The target is an anti-sigma factor antagonist from Paracoccaceae.

Target sequence, possibly a single domain of the protein: MEFDINASDGATIITVQAARIDAAVAIRFKDLMQEATDGLDGRIILDLTQVDFIDSSGLGAIVASMKQLQPGQKLELASLNTNVDKVFRLTRMDTVFPIHNDIRTAVSSHAG

Starting nanobody, numbered sequentially along the chain: EVQLVESGGGLVQAGGSLRLSCVASGITGYILLMAWYRQPPGNERDWVATIVGDFTFYADSVKGRFTVSRDNAKNTLYLQMNSLEPEDTATYYCWDEDHQIWGQGTLVTVSS

All structures and binding outcomes described here are computed predictions, and none has been measured.

The first round combines L32K and, in CDR2, V52W and F57I, and it ranks worse than the starting design, which remains the parent. In the parent, CDR1 residue Leu32 lies against the target's Ser57, Val52 against its Leu59, and Phe57 across its Val63, Met66, Lys67, Met93 and Val96. The variant has no reliable modelled placement, and the loss cannot be assigned to any one substitution.

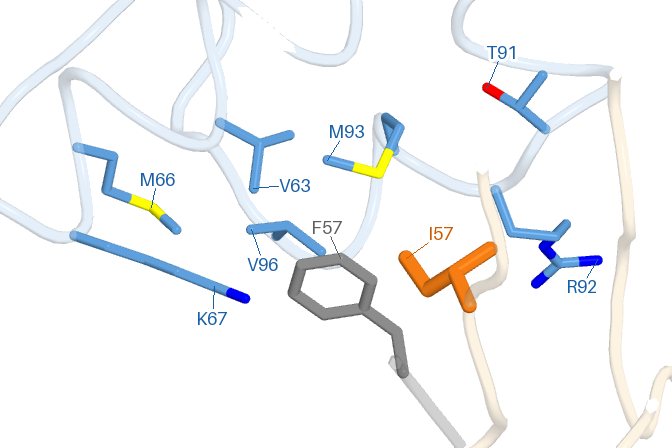
F57I with target residues including Val63, Met66, Met93 and Val96, showing the old side chain in gray, the new one in orange and the target in blue. Dashes in these pictures mark polar contacts in a single prediction; a bond that most other predictions lack is treated as absent in the text.

V52W on its own comes out behind in the prediction. Valine makes a compact hydrophobic contact with Leu59 on a target helix, whereas with tryptophan the binding geometry becomes uncertain. The indole ring is probably too bulky for this space.

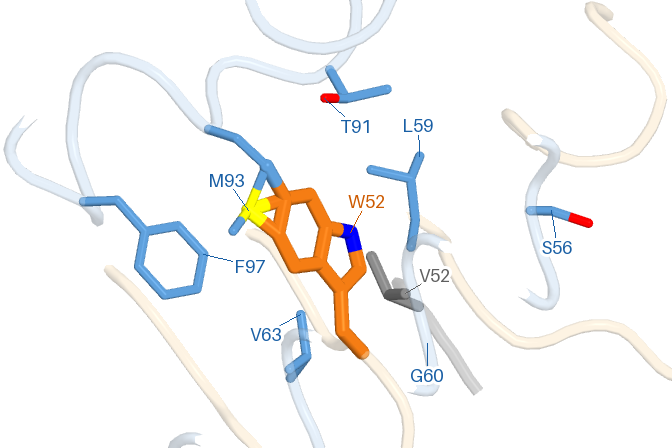
V52W with the target's Leu59, Gly60, Val63 and Met93.

With L33V, T50I and F57E together, the modelled interface deteriorates. The parent's Leu33, in CDR1, touches the target's Ser56, Leu59 and Thr91, while Thr50, in CDR2, hydrogen-bonds to the backbone of target Thr91 and rests on Met93. The variant shortens the leucine, removes the threonine hydroxyl and replaces the Phe57 ring with a charge. Any of these could contribute, and no dependable complex emerges to distinguish them.

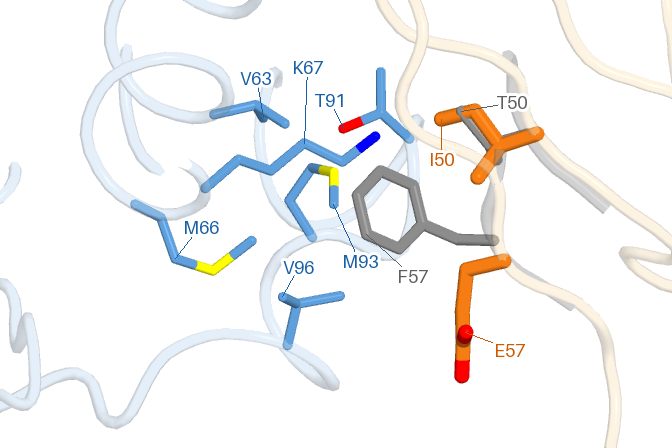
F57E and T50I with the target's Val63, Met66, Thr91, Met93 and Val96.

D98S, in CDR3, is predicted to be harmful. Asp98 hydrogen-bonds to both the side chain and the backbone of the target's Ser56, an arrangement well suited to a carboxylate. Serine is shorter and neutral and plausibly cannot do the same, although the variant's position on the target is too uncertain to confirm this.

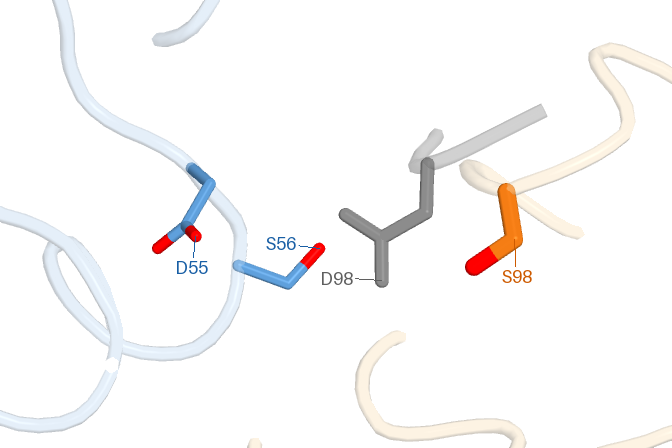
D98S with the target's Asp55 and Ser56.

The modelled interaction gets weaker with T50E, and the nanobody no longer settles convincingly on the target. Threonine offers a hydroxyl to the backbone of target Thr91 and a small nonpolar surface to Met93. Glutamate is longer, charged and normally unable to donate a hydrogen bond, so it probably suits neither role.

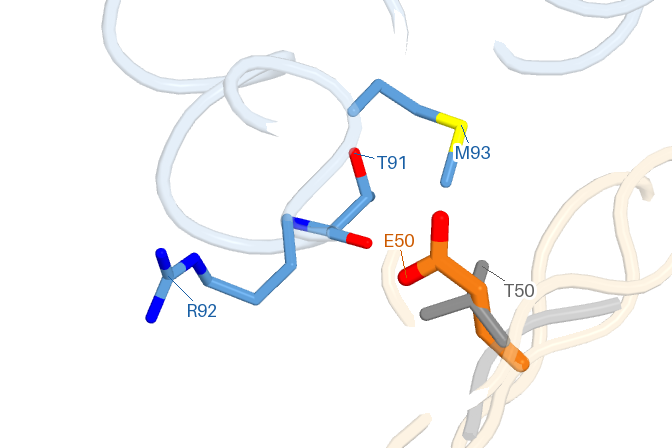
T50E, laid onto the parent's pose, with the target's Thr91, Arg92 and Met93.

F55S, in CDR2, is predicted to be harmless, ranking about level with the parent, which is kept. Phe55 covers the target's Val63, Ala64 and Lys67, while serine only grazes Val63 and Lys67. Since so much contact can go at little cost, the ring appears dispensable in this design.

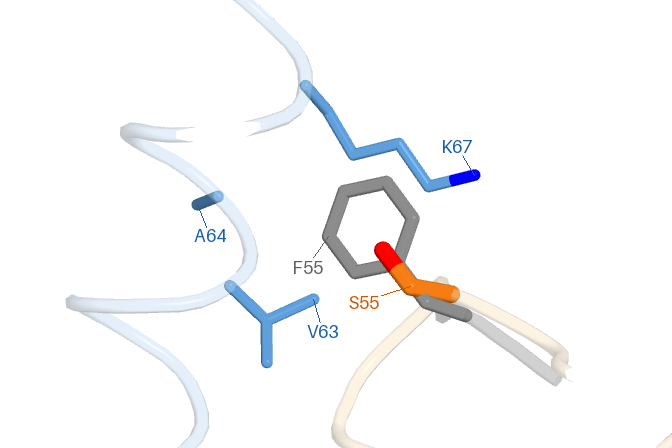
F55S with the target's Val63, Ala64 and Lys67.

F57D ranks worse. Phe57 spreads over a largely hydrophobic patch formed by the target's Val63, Met66, Met93 and Val96, with Lys67 alongside. The aspartate variant yields no trustworthy complex. A short, charged side chain would leave much of the patch uncovered and be costly to bury, and the nearby lysine apparently does not compensate.

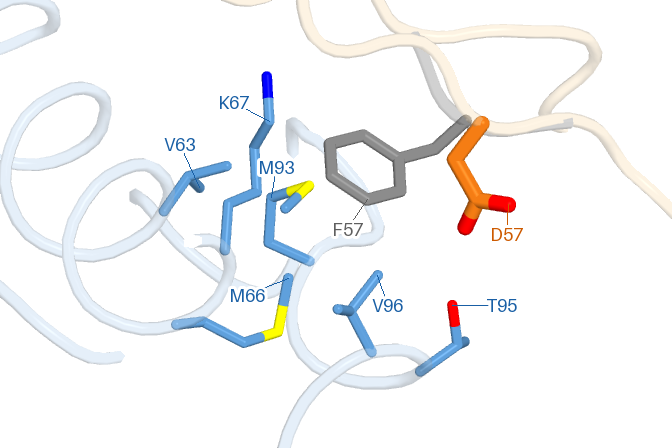
F57D with the target's Val63, Met66, Lys67, Met93 and Val96.

Next is F55V, which comes out behind in the prediction. Valine is hydrophobic, like the ring it replaces over the target's Val63, Ala64 and Lys67, yet the variant cannot be placed with confidence. Lost contact area is an inadequate explanation, because the smaller serine is tolerated.

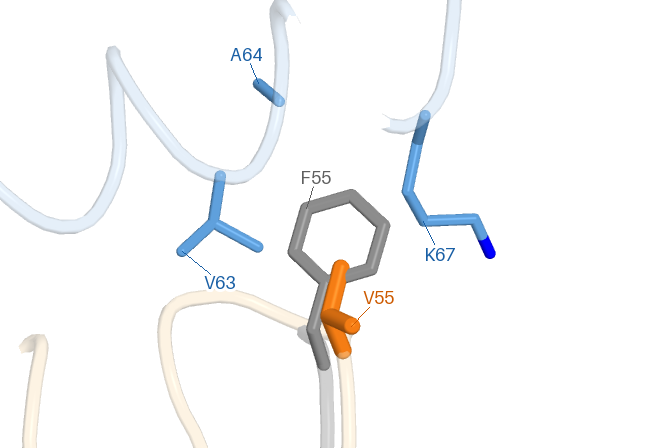
F55V with the target's Val63, Ala64 and Lys67.

F55L is predicted to be harmful as well, again leaving the binding geometry unresolved. Leucine comes closer to phenylalanine in size and might be expected to cover the same stretch of target helix. The contacts do not explain the result, but hydrophobicity alone is evidently not enough at binder position 55.

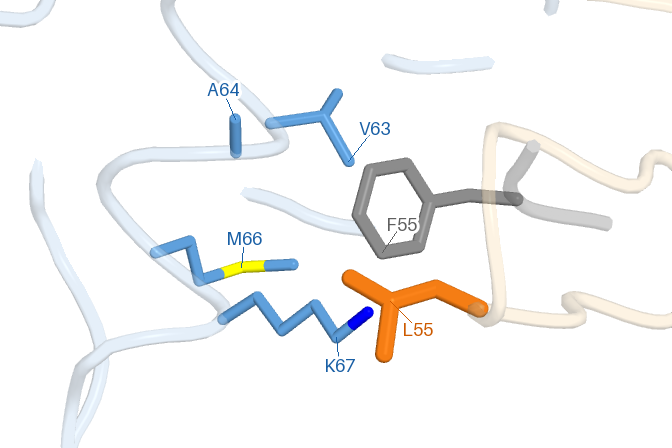
F55L with the target's Val63, Ala64, Met66 and Lys67.

The modelled interface deteriorates with T50R. In place of threonine's short hydrogen bond to the backbone of target Thr91, there is a long, positively charged side chain near the target's Arg92, and no clear binding arrangement. As both glutamate and arginine fare poorly, limited room or the lost hydroxyl is a likelier cause than the sign of the charge.

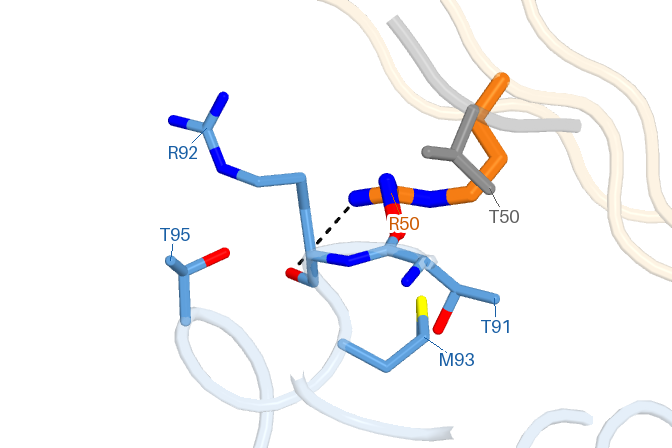
T50R with the target's Thr91, Arg92, Met93 and Thr95.

L33A makes the modelled interaction weaker. Leu33 bridges the target's Ser56 and Leu59 on one side and Thr91 on the other. Alanine probably leaves a gap between them, though the variant's orientation is too doubtful to show one.

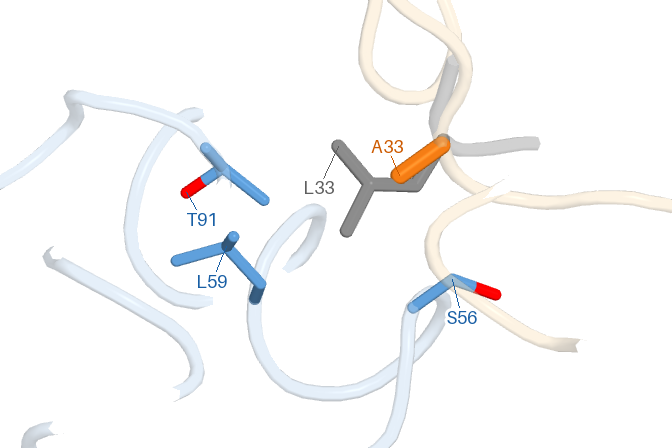
L33A, laid onto the parent's pose, with the target's Ser56, Leu59 and Thr91.

A round combining L32P, F55M and D98E ranks worse. It alters the binder's contact with target Ser57, exchanges the ring over Val63, Ala64 and Lys67 for a flexible chain, and lengthens the acid that hydrogen-bonds to Ser56. With no credible complex and none of these substitutions tested alone, their individual effects are unknown.

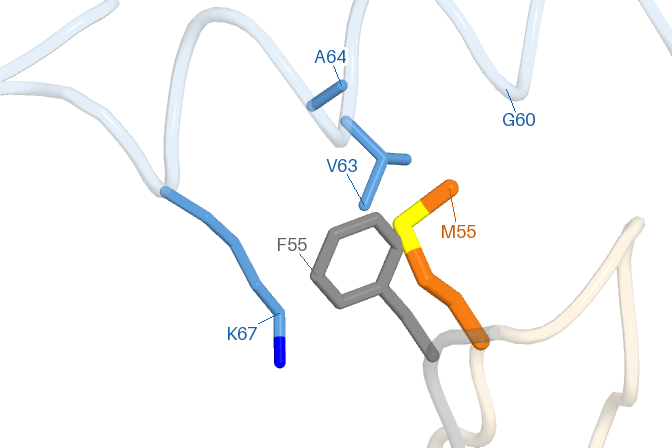
F55M with the target's Gly60, Val63, Ala64 and Lys67.

Y30P, in CDR1, comes out ahead in the prediction and becomes the parent. Neither tyrosine nor proline makes a persistent contact with the target, and the binder's Leu32 actually loses its contact with target Ser57. The contacts therefore do not account for the gain. Proline restricts the backbone and may favor a useful loop shape, but that is an inference.

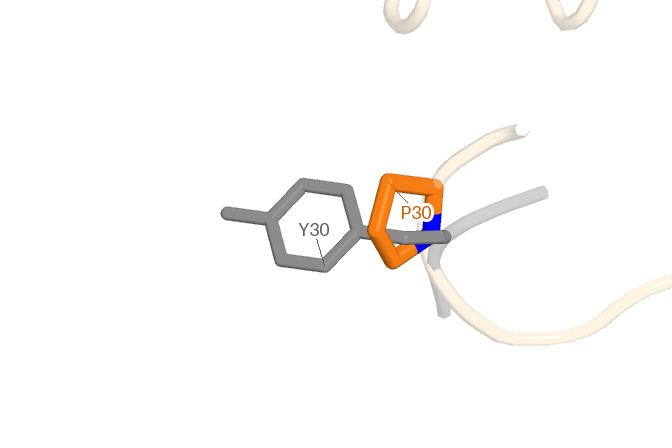
Y30P, with no target residue close enough to be drawn.

F55Y leaves the modelled interaction essentially unchanged, and the Y30P parent is retained. Tyrosine lies over the target's Val63, Ala64 and Lys67 just as phenylalanine does. Its added hydroxyl finds no evident partner, which is consistent with a neutral exchange.

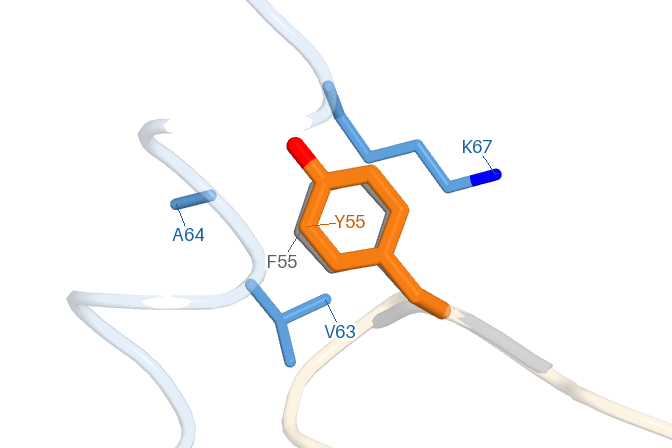
F55Y with the target's Val63, Ala64 and Lys67.

Together, V52I, F55L and W95N rank far worse. In this parent, Val52 touches the target's Leu59 and Val63, Phe55 keeps its usual contacts, and Trp95 in CDR3 rests against the target's Leu90. The variant has no well-defined place on the target. F55L was already unfavorable in the starting design, and asparagine removes a large nonpolar surface beside Leu90, but the share of each substitution is unresolved.

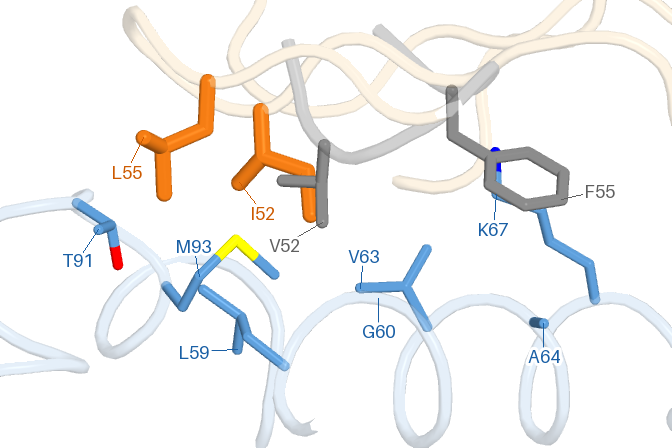
V52I and F55L with the target's Leu59, Gly60, Val63, Ala64 and Lys67.

With E97L, in CDR3, the modelled interface improves, and the substitution joins Y30P in the parent. Glu97 sits against the target's Val87 and Thr91 without a salt bridge. Leucine keeps those contacts and also reaches Ser56, probably benefiting from placing an uncharged side chain on a fairly nonpolar surface. Elsewhere in the binder, Leu32 regains target Ser57, Trp95 gains Thr91, and Asp98 fits more closely against Ser56.

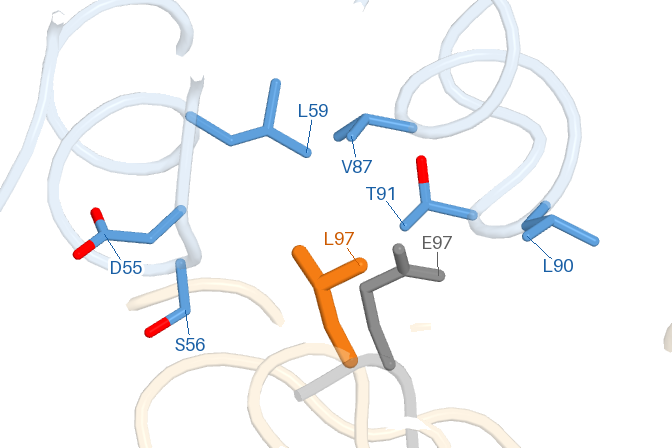
E97L with the target's Ser56, Leu59, Val87, Leu90 and Thr91.

The combination of M34Q, F55D and L97H comes out far behind in the prediction. Binder residue 34, in CDR1, has no lasting target contact as either methionine or glutamine. Asp55 forms a salt bridge with the target's Lys67 and still touches Val63, but gives up Ala64. His97 keeps only Val87 of leucine's partners.

The binder's Ile31 now meets target Ser56 and Ser57, while Leu32 loses Ser57, Val52 loses Val63, and Phe57 loses Lys67. Poorer hydrophobic packing is a plausible cause, though no substitution is isolated. The new salt bridge does not rescue this combination.

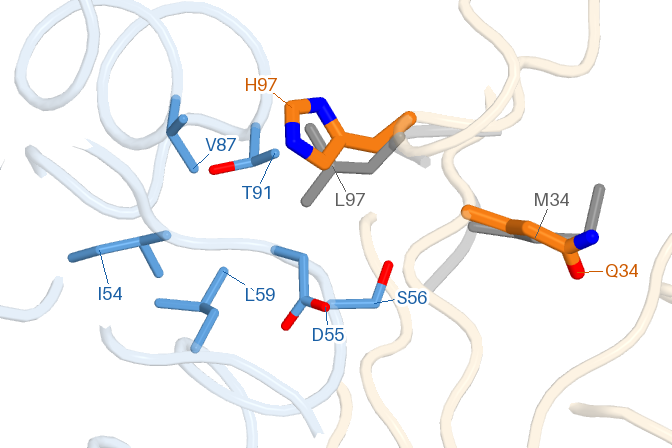
L97H and M34Q with the target's Ser56, Leu59, Val87 and Thr91.

M34L, V52L and F57Y together rank far better, and all three are carried forward. Leu34 remains out of steady contact with the target. Where the parent's Val52 touches only Val63, Leu52 spans the target's Leu59, Gly60 and Val63, plausibly using the room that glycine leaves on the helix. Tyr57 keeps Met93 and Val96, trades Val63 and Lys67 for Thr91 and Arg92, and hydrogen-bonds to the Thr91 backbone.

The binder's Phe55 gains target Met66 and Val96, while Leu33 loses Ser56 and Leu59, and Thr50 loses Met93. Fuller packing at position 52 and the new hydrogen bond are both reasonable explanations, but the credit belongs to the set.

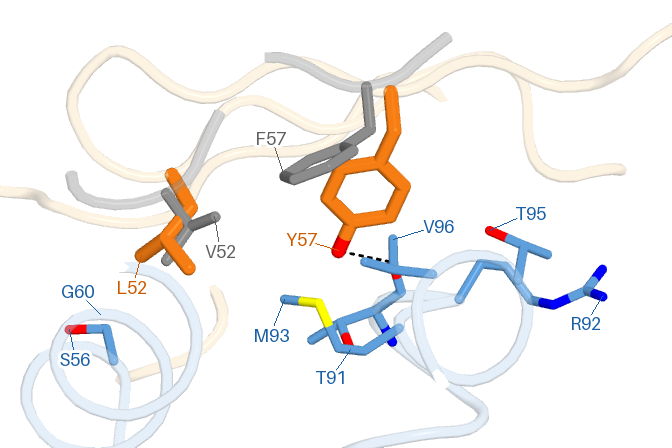
F57Y and V52L with the target's Gly60, Thr91, Arg92, Met93 and Val96.

The modelled interaction gets much weaker with L52Q, which is not kept. Glutamine hydrogen-bonds to the backbone of target Ser56 and still touches Gly60, but loses leucine's contacts with Leu59 and Val63. The binder's Trp95 and Leu97 also lose target Thr91. This single substitution suggests that nonpolar packing at position 52 is worth much more than the hydrogen bond that replaces it.

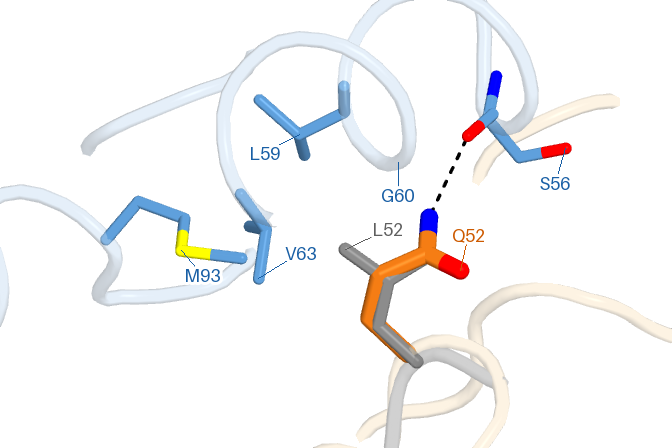
L52Q with the target's Ser56, Leu59, Gly60 and Val63.

The best design overall carries Y30P, M34L, V52L, F57Y and E97L. It ranks far better than the starting nanobody, and its interface is predicted with confidence.

Final sequence: EVQLVESGGGLVQAGGSLRLSCVASGITGPILLLAWYRQPPGNERDWVATILGDFTYYADSVKGRFTVSRDNAKNTLYLQMNSLEPEDTATYYCWDLDHQIWGQGTLVTVSS

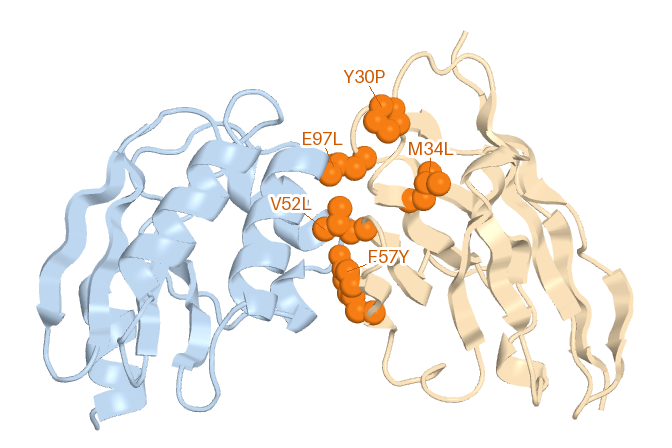
The whole final complex, with the target in pale blue, the binder in pale orange and the side chains that differ from the start as orange spheres.

Against this target, the predictions favor well-fitted hydrophobic side chains on the helical surface. Binder position 52 does best in a design with leucine over the target's Leu59, Gly60 and Val63. Position 97 prefers leucine to glutamate against Ser56, Val87 and Thr91. Position 57 favors an aromatic ring over Met93 and Val96, with tyrosine also reaching the Thr91 backbone, although it was never tested alone. Leu33 is worth keeping beside Thr91, and the binder's Leu32, Trp47 and Trp95 add packing around target Ser57, Arg92 and Leu90, respectively.

The favored polar contacts are mostly with the target's backbone. The binder's Thr50 bonds to Thr91, its framework Tyr37 to Leu90, and its Asp98 to both backbone and side chain of Ser56. Binder Asp54 also pairs with target Lys67 in the final model, but neither it nor Tyr37 was varied. Phe55 ends up over Val63, Met66 and Val96, and in earlier parents it could be exchanged for tyrosine or serine. Proline is favored at position 30 despite making no steady contact.

The predictions argue against tryptophan or glutamine at binder position 52, long charged residues at 50, aspartate at 57, alanine at 33, serine at 98, and valine or leucine at 55. They also discourage giving up hydrophobic packing for a new polar contact, since both variants that make that trade rank far worse.